Designing a nanobody against a DUF5615 protein

An isoleucine lies exposed on a helix of our target, a bacterial DUF5615 domain-containing protein, with a methionine one turn before it and acidic residues one turn after.

The target sequence: MKIRFQADADLRRPIVTGLKRRESAIDFRTAQEAGLAGLDDLMVLGIAADEERLLVSHDVNTMPEHFARFIETRTSAGVILISQQLSYRDAIEGLLRVWITTEAEDWRNILSFLPR

The starting nanobody: QVQLQESGGGLVQAGGSLRLSCAASGSISNVLRMGWYRQAPGKQRELVAAIMKSGFLAYANSVKGRFTISRDNAANTVYLQMNSLKPEDTAVYYCNVLKGSGSTSDTDYWGQGTQVTVSS

The predicted pose of the binder on its target:
Amino acid sequence: MKIRFQADADLRRPIVTGLKRRESAIDFRTAQEAGLAGLDDLMVLGIAADEERLLVSHDVNTMPEHFARFIETRTSAGVILISQQLSYRDAIEGLLRVWITTEAEDWRNILSFLPR
Amino acid sequence: QVQLQESGGGLVQAGGSLRLSCAASGSISNVLRMGWYRQAPGKQRELVAAIMKSGFLAYANSVKGRFTISRDNAANTVYLQMNSLKPEDTAVYYCNVLKGSGSTSDTDYWGQGTQVTVSS
């Protein structure tokens, strides 16, 4: 199955719009569409998991601990964390490569950073 | 297609309660999420509460402990019990259903909205 992405509320919008411009087949739900503003990380993880979407977030500091607790009892479709310092171009290229070279099933209960 | 009918809005004093109802009809297979959004004048629409296919409940931080979402599967109806209402809860409340499609993007369906006004 192809990866379906969910943007967290803190993800910079040009990453979402730029990726969809590069490949219109990519399903990337915005934080506004999913109503994520004002929700805590466990709620965000729960919504993404139930909608079978890989969560993309800038929350590099607190998301790893919340994710670890989440997967003790529930299955996640995965999380990608991107530093605020990474350029839009590099973030878009990294996400595009992930979408092209991996499948949704590869991300079950996986948290990874871009880059690395 | 999914049709949504909201009811239960109105005017209430701060500290009061209201119960919203949303009846869903039509093609209701493969529903991933049912819930409530709200939109106040000059603000963006925000999620208030949702109940997921799995039974997981999501609440905005601003309503936790005051609002309760529930569902009657036999009636295809979702409810929002709103207690300890504040003027900040004043908004149009929209029922929402997210329906999955096996091979394309999921589809949101929206009700027409019901006004909730909380006076101080």

Every structure and outcome here is a computed prediction, with no affinity measurement behind it. Numbering runs sequentially along each chain, which makes that isoleucine I47. Mutations are always in the binder, and each design is made from the best so far, the reference.

Q: If the starting reference acquires S105->R, D106->T and D108->I, which way does predicted binding move?

A: Steeply downward. In CDR3, D106 forms salt bridges with target R4 and R53, D108 pairs with target R29, and S105 only grazes target D27. The mutant has no reliable pose. Losing both acids is a plausible cause, though the mutations are not separated.

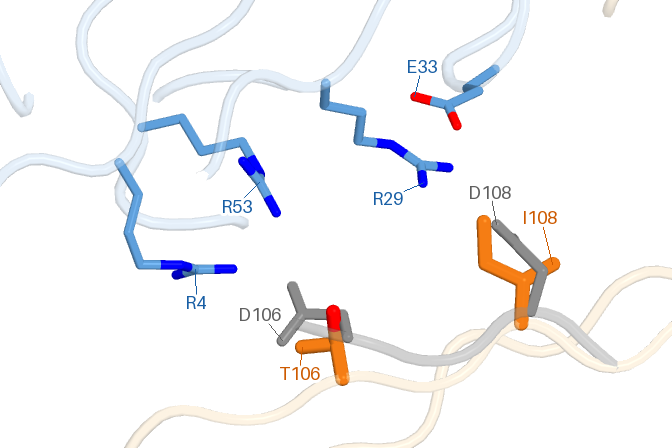
D106->T and D108->I overlaid on the reference pose, with old side chains gray, new ones orange, and target R4, R29, E33 and R53 blue. Dashes in these pictures mark polar contacts in a single prediction; the description keeps to bonds found in a majority of the models.

Q: Does D106->Y alone give better predicted affinity than the reference has?

A: No, far poorer, with no dependable placement. Tyrosine cannot replace the salt bridges to target R4 and R53, which suggests that these arginines need a negative partner.

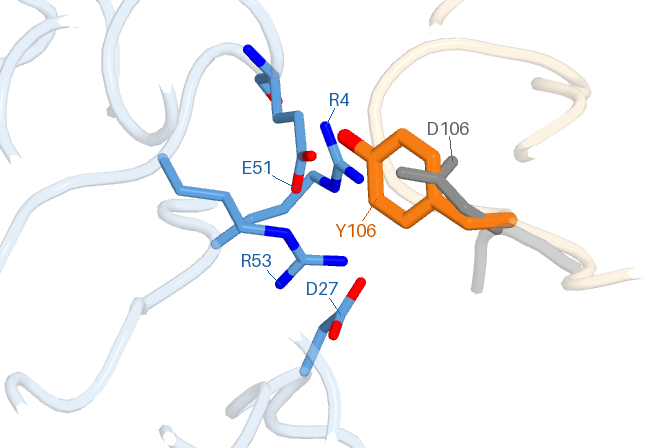
D106->Y overlaid on the reference pose, near target R4 and R53.

Q: S54->R in CDR2: keep or toss?

A: Toss; predicted binding worsens sharply. Serine hydrogen-bonds to target D50. Arginine might seem a natural partner for that acid, but no convincing complex forms, perhaps because the spot suits only a short side chain.

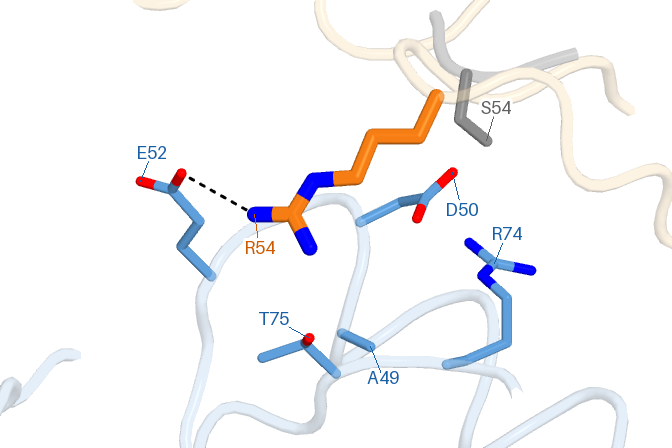
S54->R beside target D50, E52 and R74.

Q: What would you expect from G102->W in CDR3?

A: Expect much weaker binding. Glycine merely brushes target M1, so lost contacts do not explain why the pose becomes uncertain. The loop may not accommodate so large a ring.

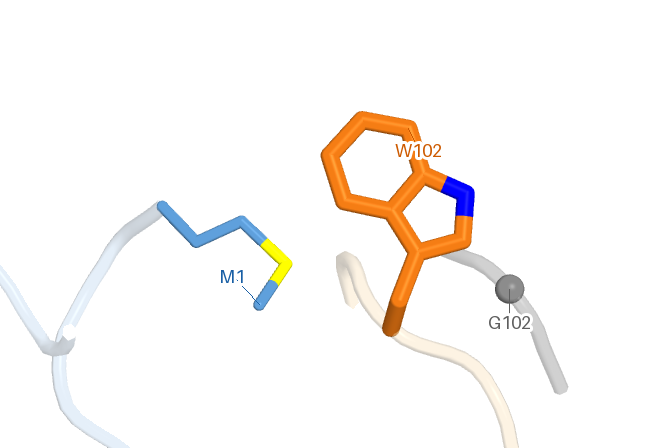
G102->W beside target M1.

Q: Suppose the reference acquires A58->D. Where does binding go?

A: Far down, the prediction says, with no settled pose. This CDR2 alanine rests against target I47, and burying a carboxylate on that hydrocarbon probably strips away its water with nothing in return.

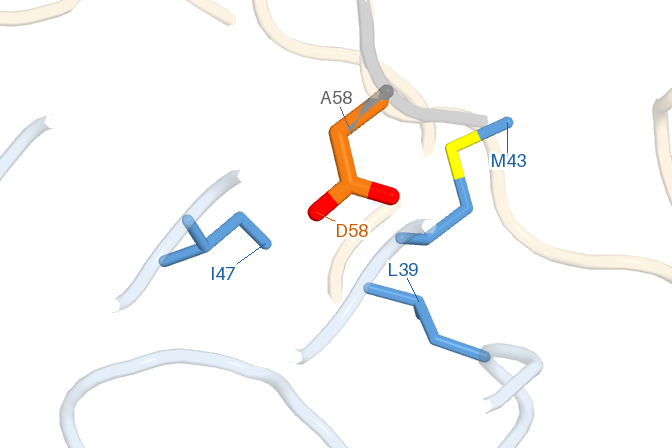
A58->D overlaid on the reference pose, near target L39, M43 and I47.

Q: Do R33->K, F56->L and A58->M improve predicted affinity?

A: No, it is much poorer. R33 in CDR1 forms a salt bridge with target E51 and hydrogen-bonds to the backbone of target A34. F56 in CDR2 covers target M43, G46 and R74, while A58 meets target I47. Charge and hydrophobic character survive, yet the pose is unreliable, and we cannot blame any one mutation.

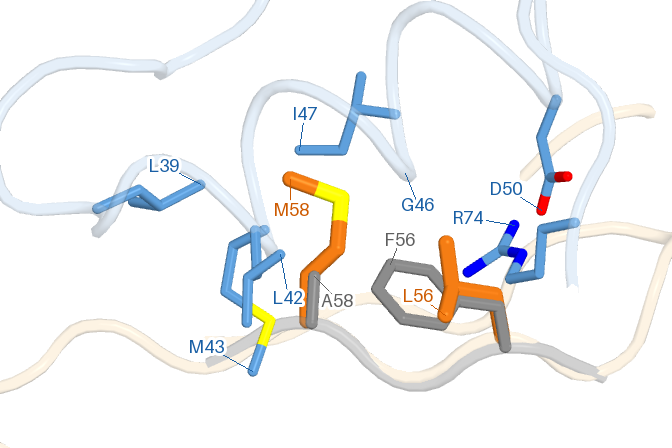
F56->L and A58->M overlaid on the reference pose, near target M43, G46 and I47.

Q: F56->M, G102->E and S105->W: keep or toss?

A: Toss; modelled binding is far worse, and the placement is doubtful. The ring against target M43, G46 and R74 goes, while two small CDR3 residues that skim target M1 and D27 grow larger. Either region could be responsible.

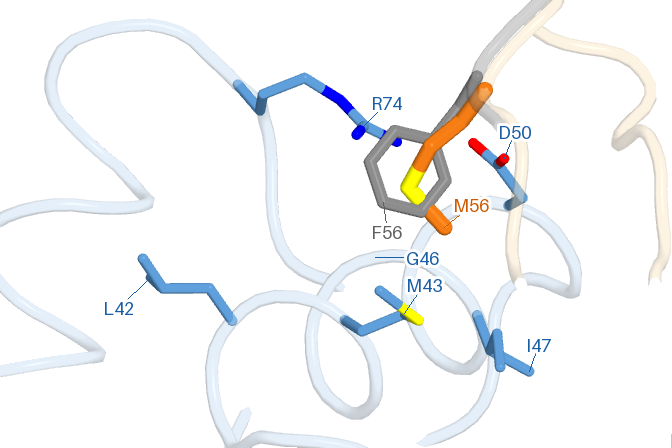
F56->M beside target M43, G46 and R74.

Q: What would you expect from R33->L, L98->D and D108->Y?

A: Expect far weaker binding, with no trustworthy pose. The charges that pair with target E51 and R29 disappear. L98 in CDR3 lies against those same two residues, and an aspartate there might repel E51, but its own effect is unknown.

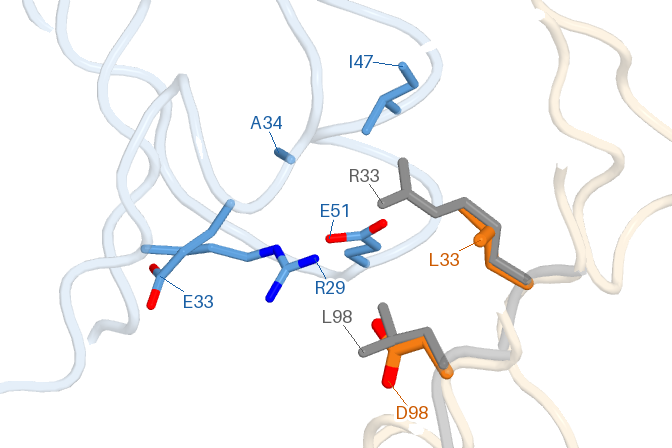
R33->L and L98->D overlaid on the reference pose, near target R29, A34 and E51.

Q: If the reference takes F56->R, which way does predicted binding move?

A: Sharply downward, leaving the complex unresolved. A positive charge probably suits neither the nonpolar surface of target M43 and G46 nor target R74, all of which the phenylalanine touches.

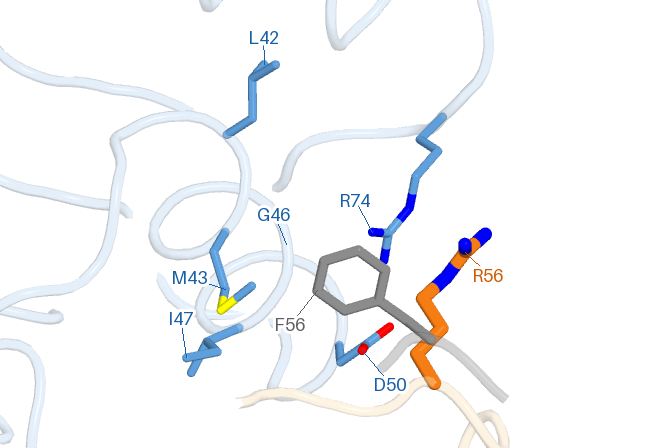
F56->R beside target M43, G46 and R74.

Q: Does R33->S give better computed affinity?

A: No, much poorer, and no clear pose emerges. The mutation removes a positive charge close to target R29, but the bonds to target E51 and the A34 backbone apparently outweigh that repulsion.

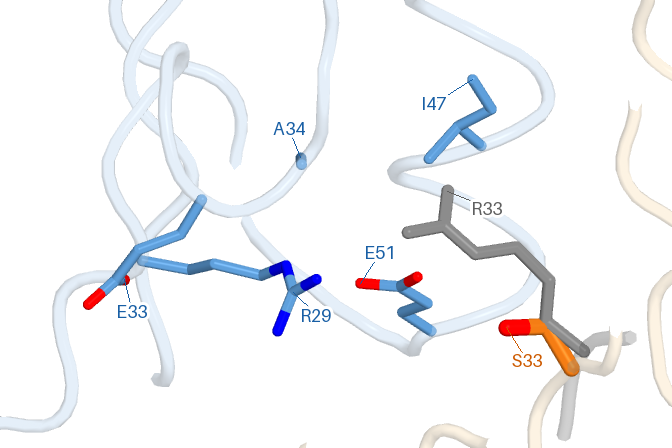
R33->S beside target R29, A34 and E51.

Q: S54->R, A58->G and D108->G: keep or toss?

A: Toss; predicted binding falls a long way, with no credible placement. The design gives up the hydroxyl at target D50, the methyl at I47 and the acid at R29. S54->R is already damaging alone, so we learn little about the glycines.

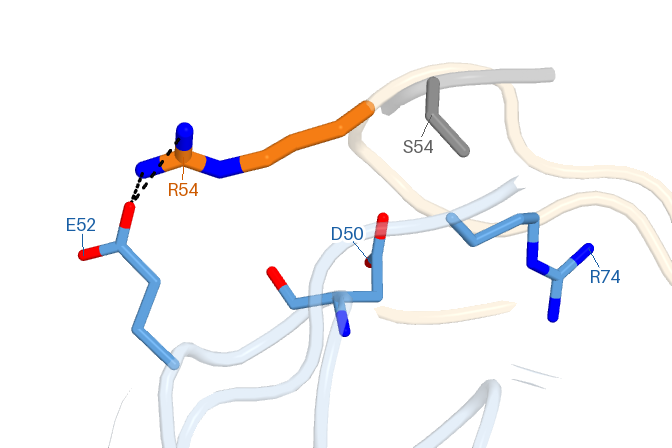
S54->R with target D50, E52 and R74.

Q: What would you expect from A58->V?

A: Expect stronger binding. Alanine reaches only target I47, whereas valine also meets L39 and M43, and binder M52 picks up contact with target E51. The branched hydrocarbon seems to fill a nonpolar patch that alanine underfills and aspartate mismatches. This design becomes the reference.

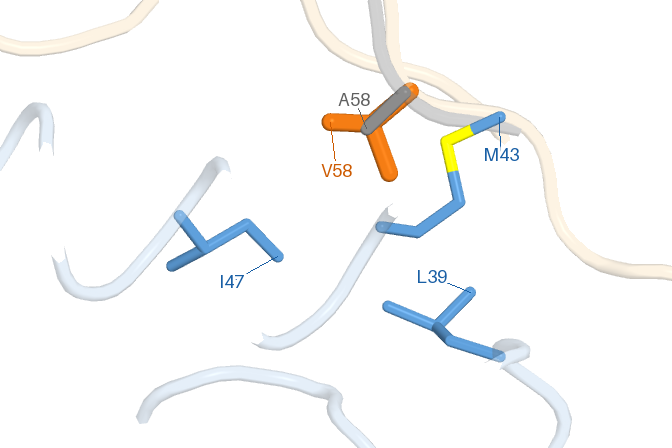
A58->V beside target L39, M43 and I47.

Q: If this reference acquires M52->L, F56->M and G102->S, where does predicted binding go?

A: Upward. In CDR2, L52 retains target I47 and D50 and trades E51 for G46. M56 holds target M43 and G46 but releases R74. S102 has no steady contact, where glycine brushed target M1. Elsewhere, binder L32 now leans on target E51, and binder K53 lies against target D50 and hydrogen-bonds to its backbone.

CDR2 may fit the helix better, though no single mutation earns the credit. Notice that F56->M fared badly in different company. All three carry forward into the new reference.

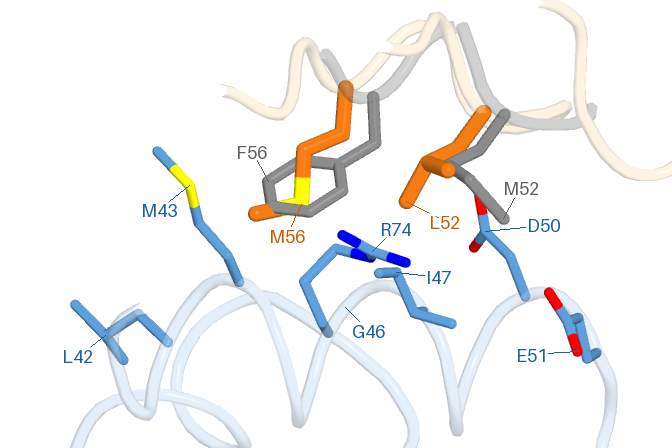
M52->L and F56->M beside target M43, G46, I47 and D50.

Q: Does Y59->W give better predicted affinity than the reference has?

A: Yes, better. This CDR2 tyrosine hardly reaches target L39 and M43, while tryptophan settles against M43. Binder V58 loses target L39, and binder K64 loses its salt bridge to target D40, so the broad ring on methionine apparently repays both costs. W59 joins the reference.

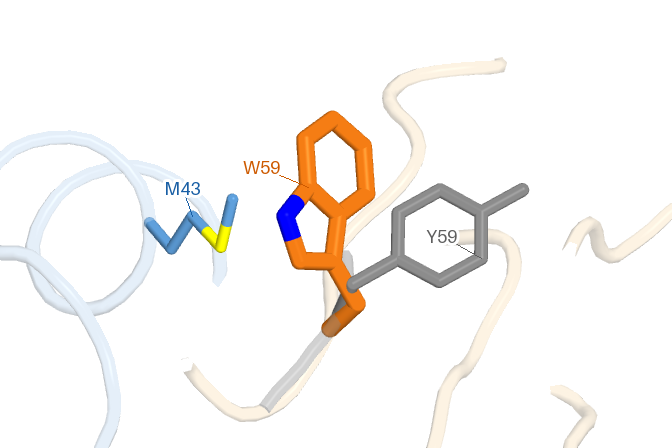
Y59->W beside target M43.

Q: M56->K: keep or toss?

A: Toss; computed binding worsens greatly. Lysine leaves target M43 and G46 to lie against R74. Binder L52 loses target G46, and binder R33 stops packing against target A34, although framework Y37 gains a hydrogen bond to that residue's backbone. As with arginine here, a charge seems a poor cover for nonpolar surface.

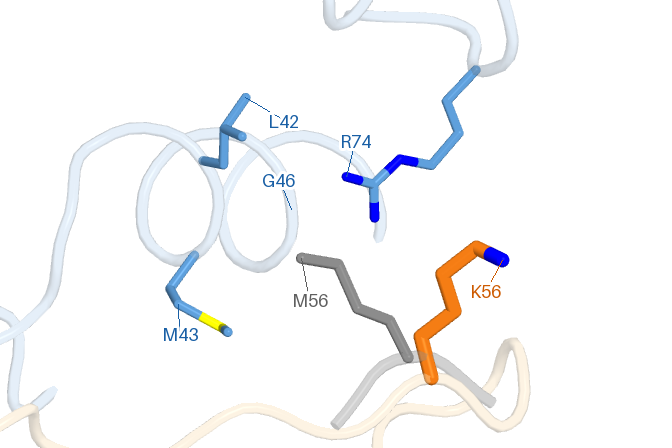
M56->K beside target M43, G46 and R74.

Q: What would you expect from R33->W?

A: Expect much weaker binding, with no secure pose. Arginine packs against target A34, bonds to its backbone and pairs with target E51. Tryptophan supplies bulk without the charge, and probably cannot reproduce that geometry.

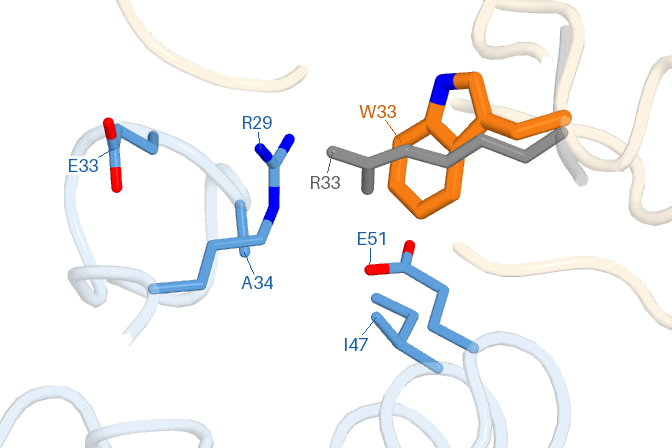
R33->W overlaid on the reference pose, near target R29, A34 and E51.

The best design overall carries M52->L, F56->M, A58->V, Y59->W and G102->S. It is predicted to bind far better than the start, through a confidently modelled interface.

Its sequence: QVQLQESGGGLVQAGGSLRLSCAASGSISNVLRMGWYRQAPGKQRELVAAILKSGMLVWANSVKGRFTISRDNAANTVYLQMNSLKPEDTAVYYCNVLKGSSSTSDTDYWGQGTQVTVSS

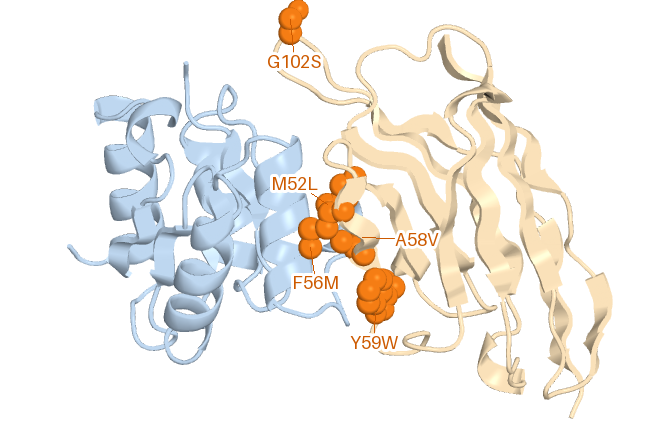
The final complex, with the target pale blue, the binder pale orange and the mutated side chains as orange spheres.

So what does this target want? The predictions favor nonpolar CDR2 side chains over target M43, G46 and I47: leucine at 52, methionine at 56, valine at 58 and tryptophan at 59. Around them, they favor retaining arginine at 33 for target E51 and A34, a small hydrogen-bonding serine at 54 for target D50, and aspartate at 106 for target R4 and R53. Binder L98 and D108 both meet target R29 and look worth keeping, although they are only ever changed alongside other residues.

The predictions disfavor positive charge at 56, negative charge at 58, arginine at 54, a bulky ring at 102, and every tested replacement of R33 or D106. They favor fuller nonpolar packing on the helix with those polar anchors left in place.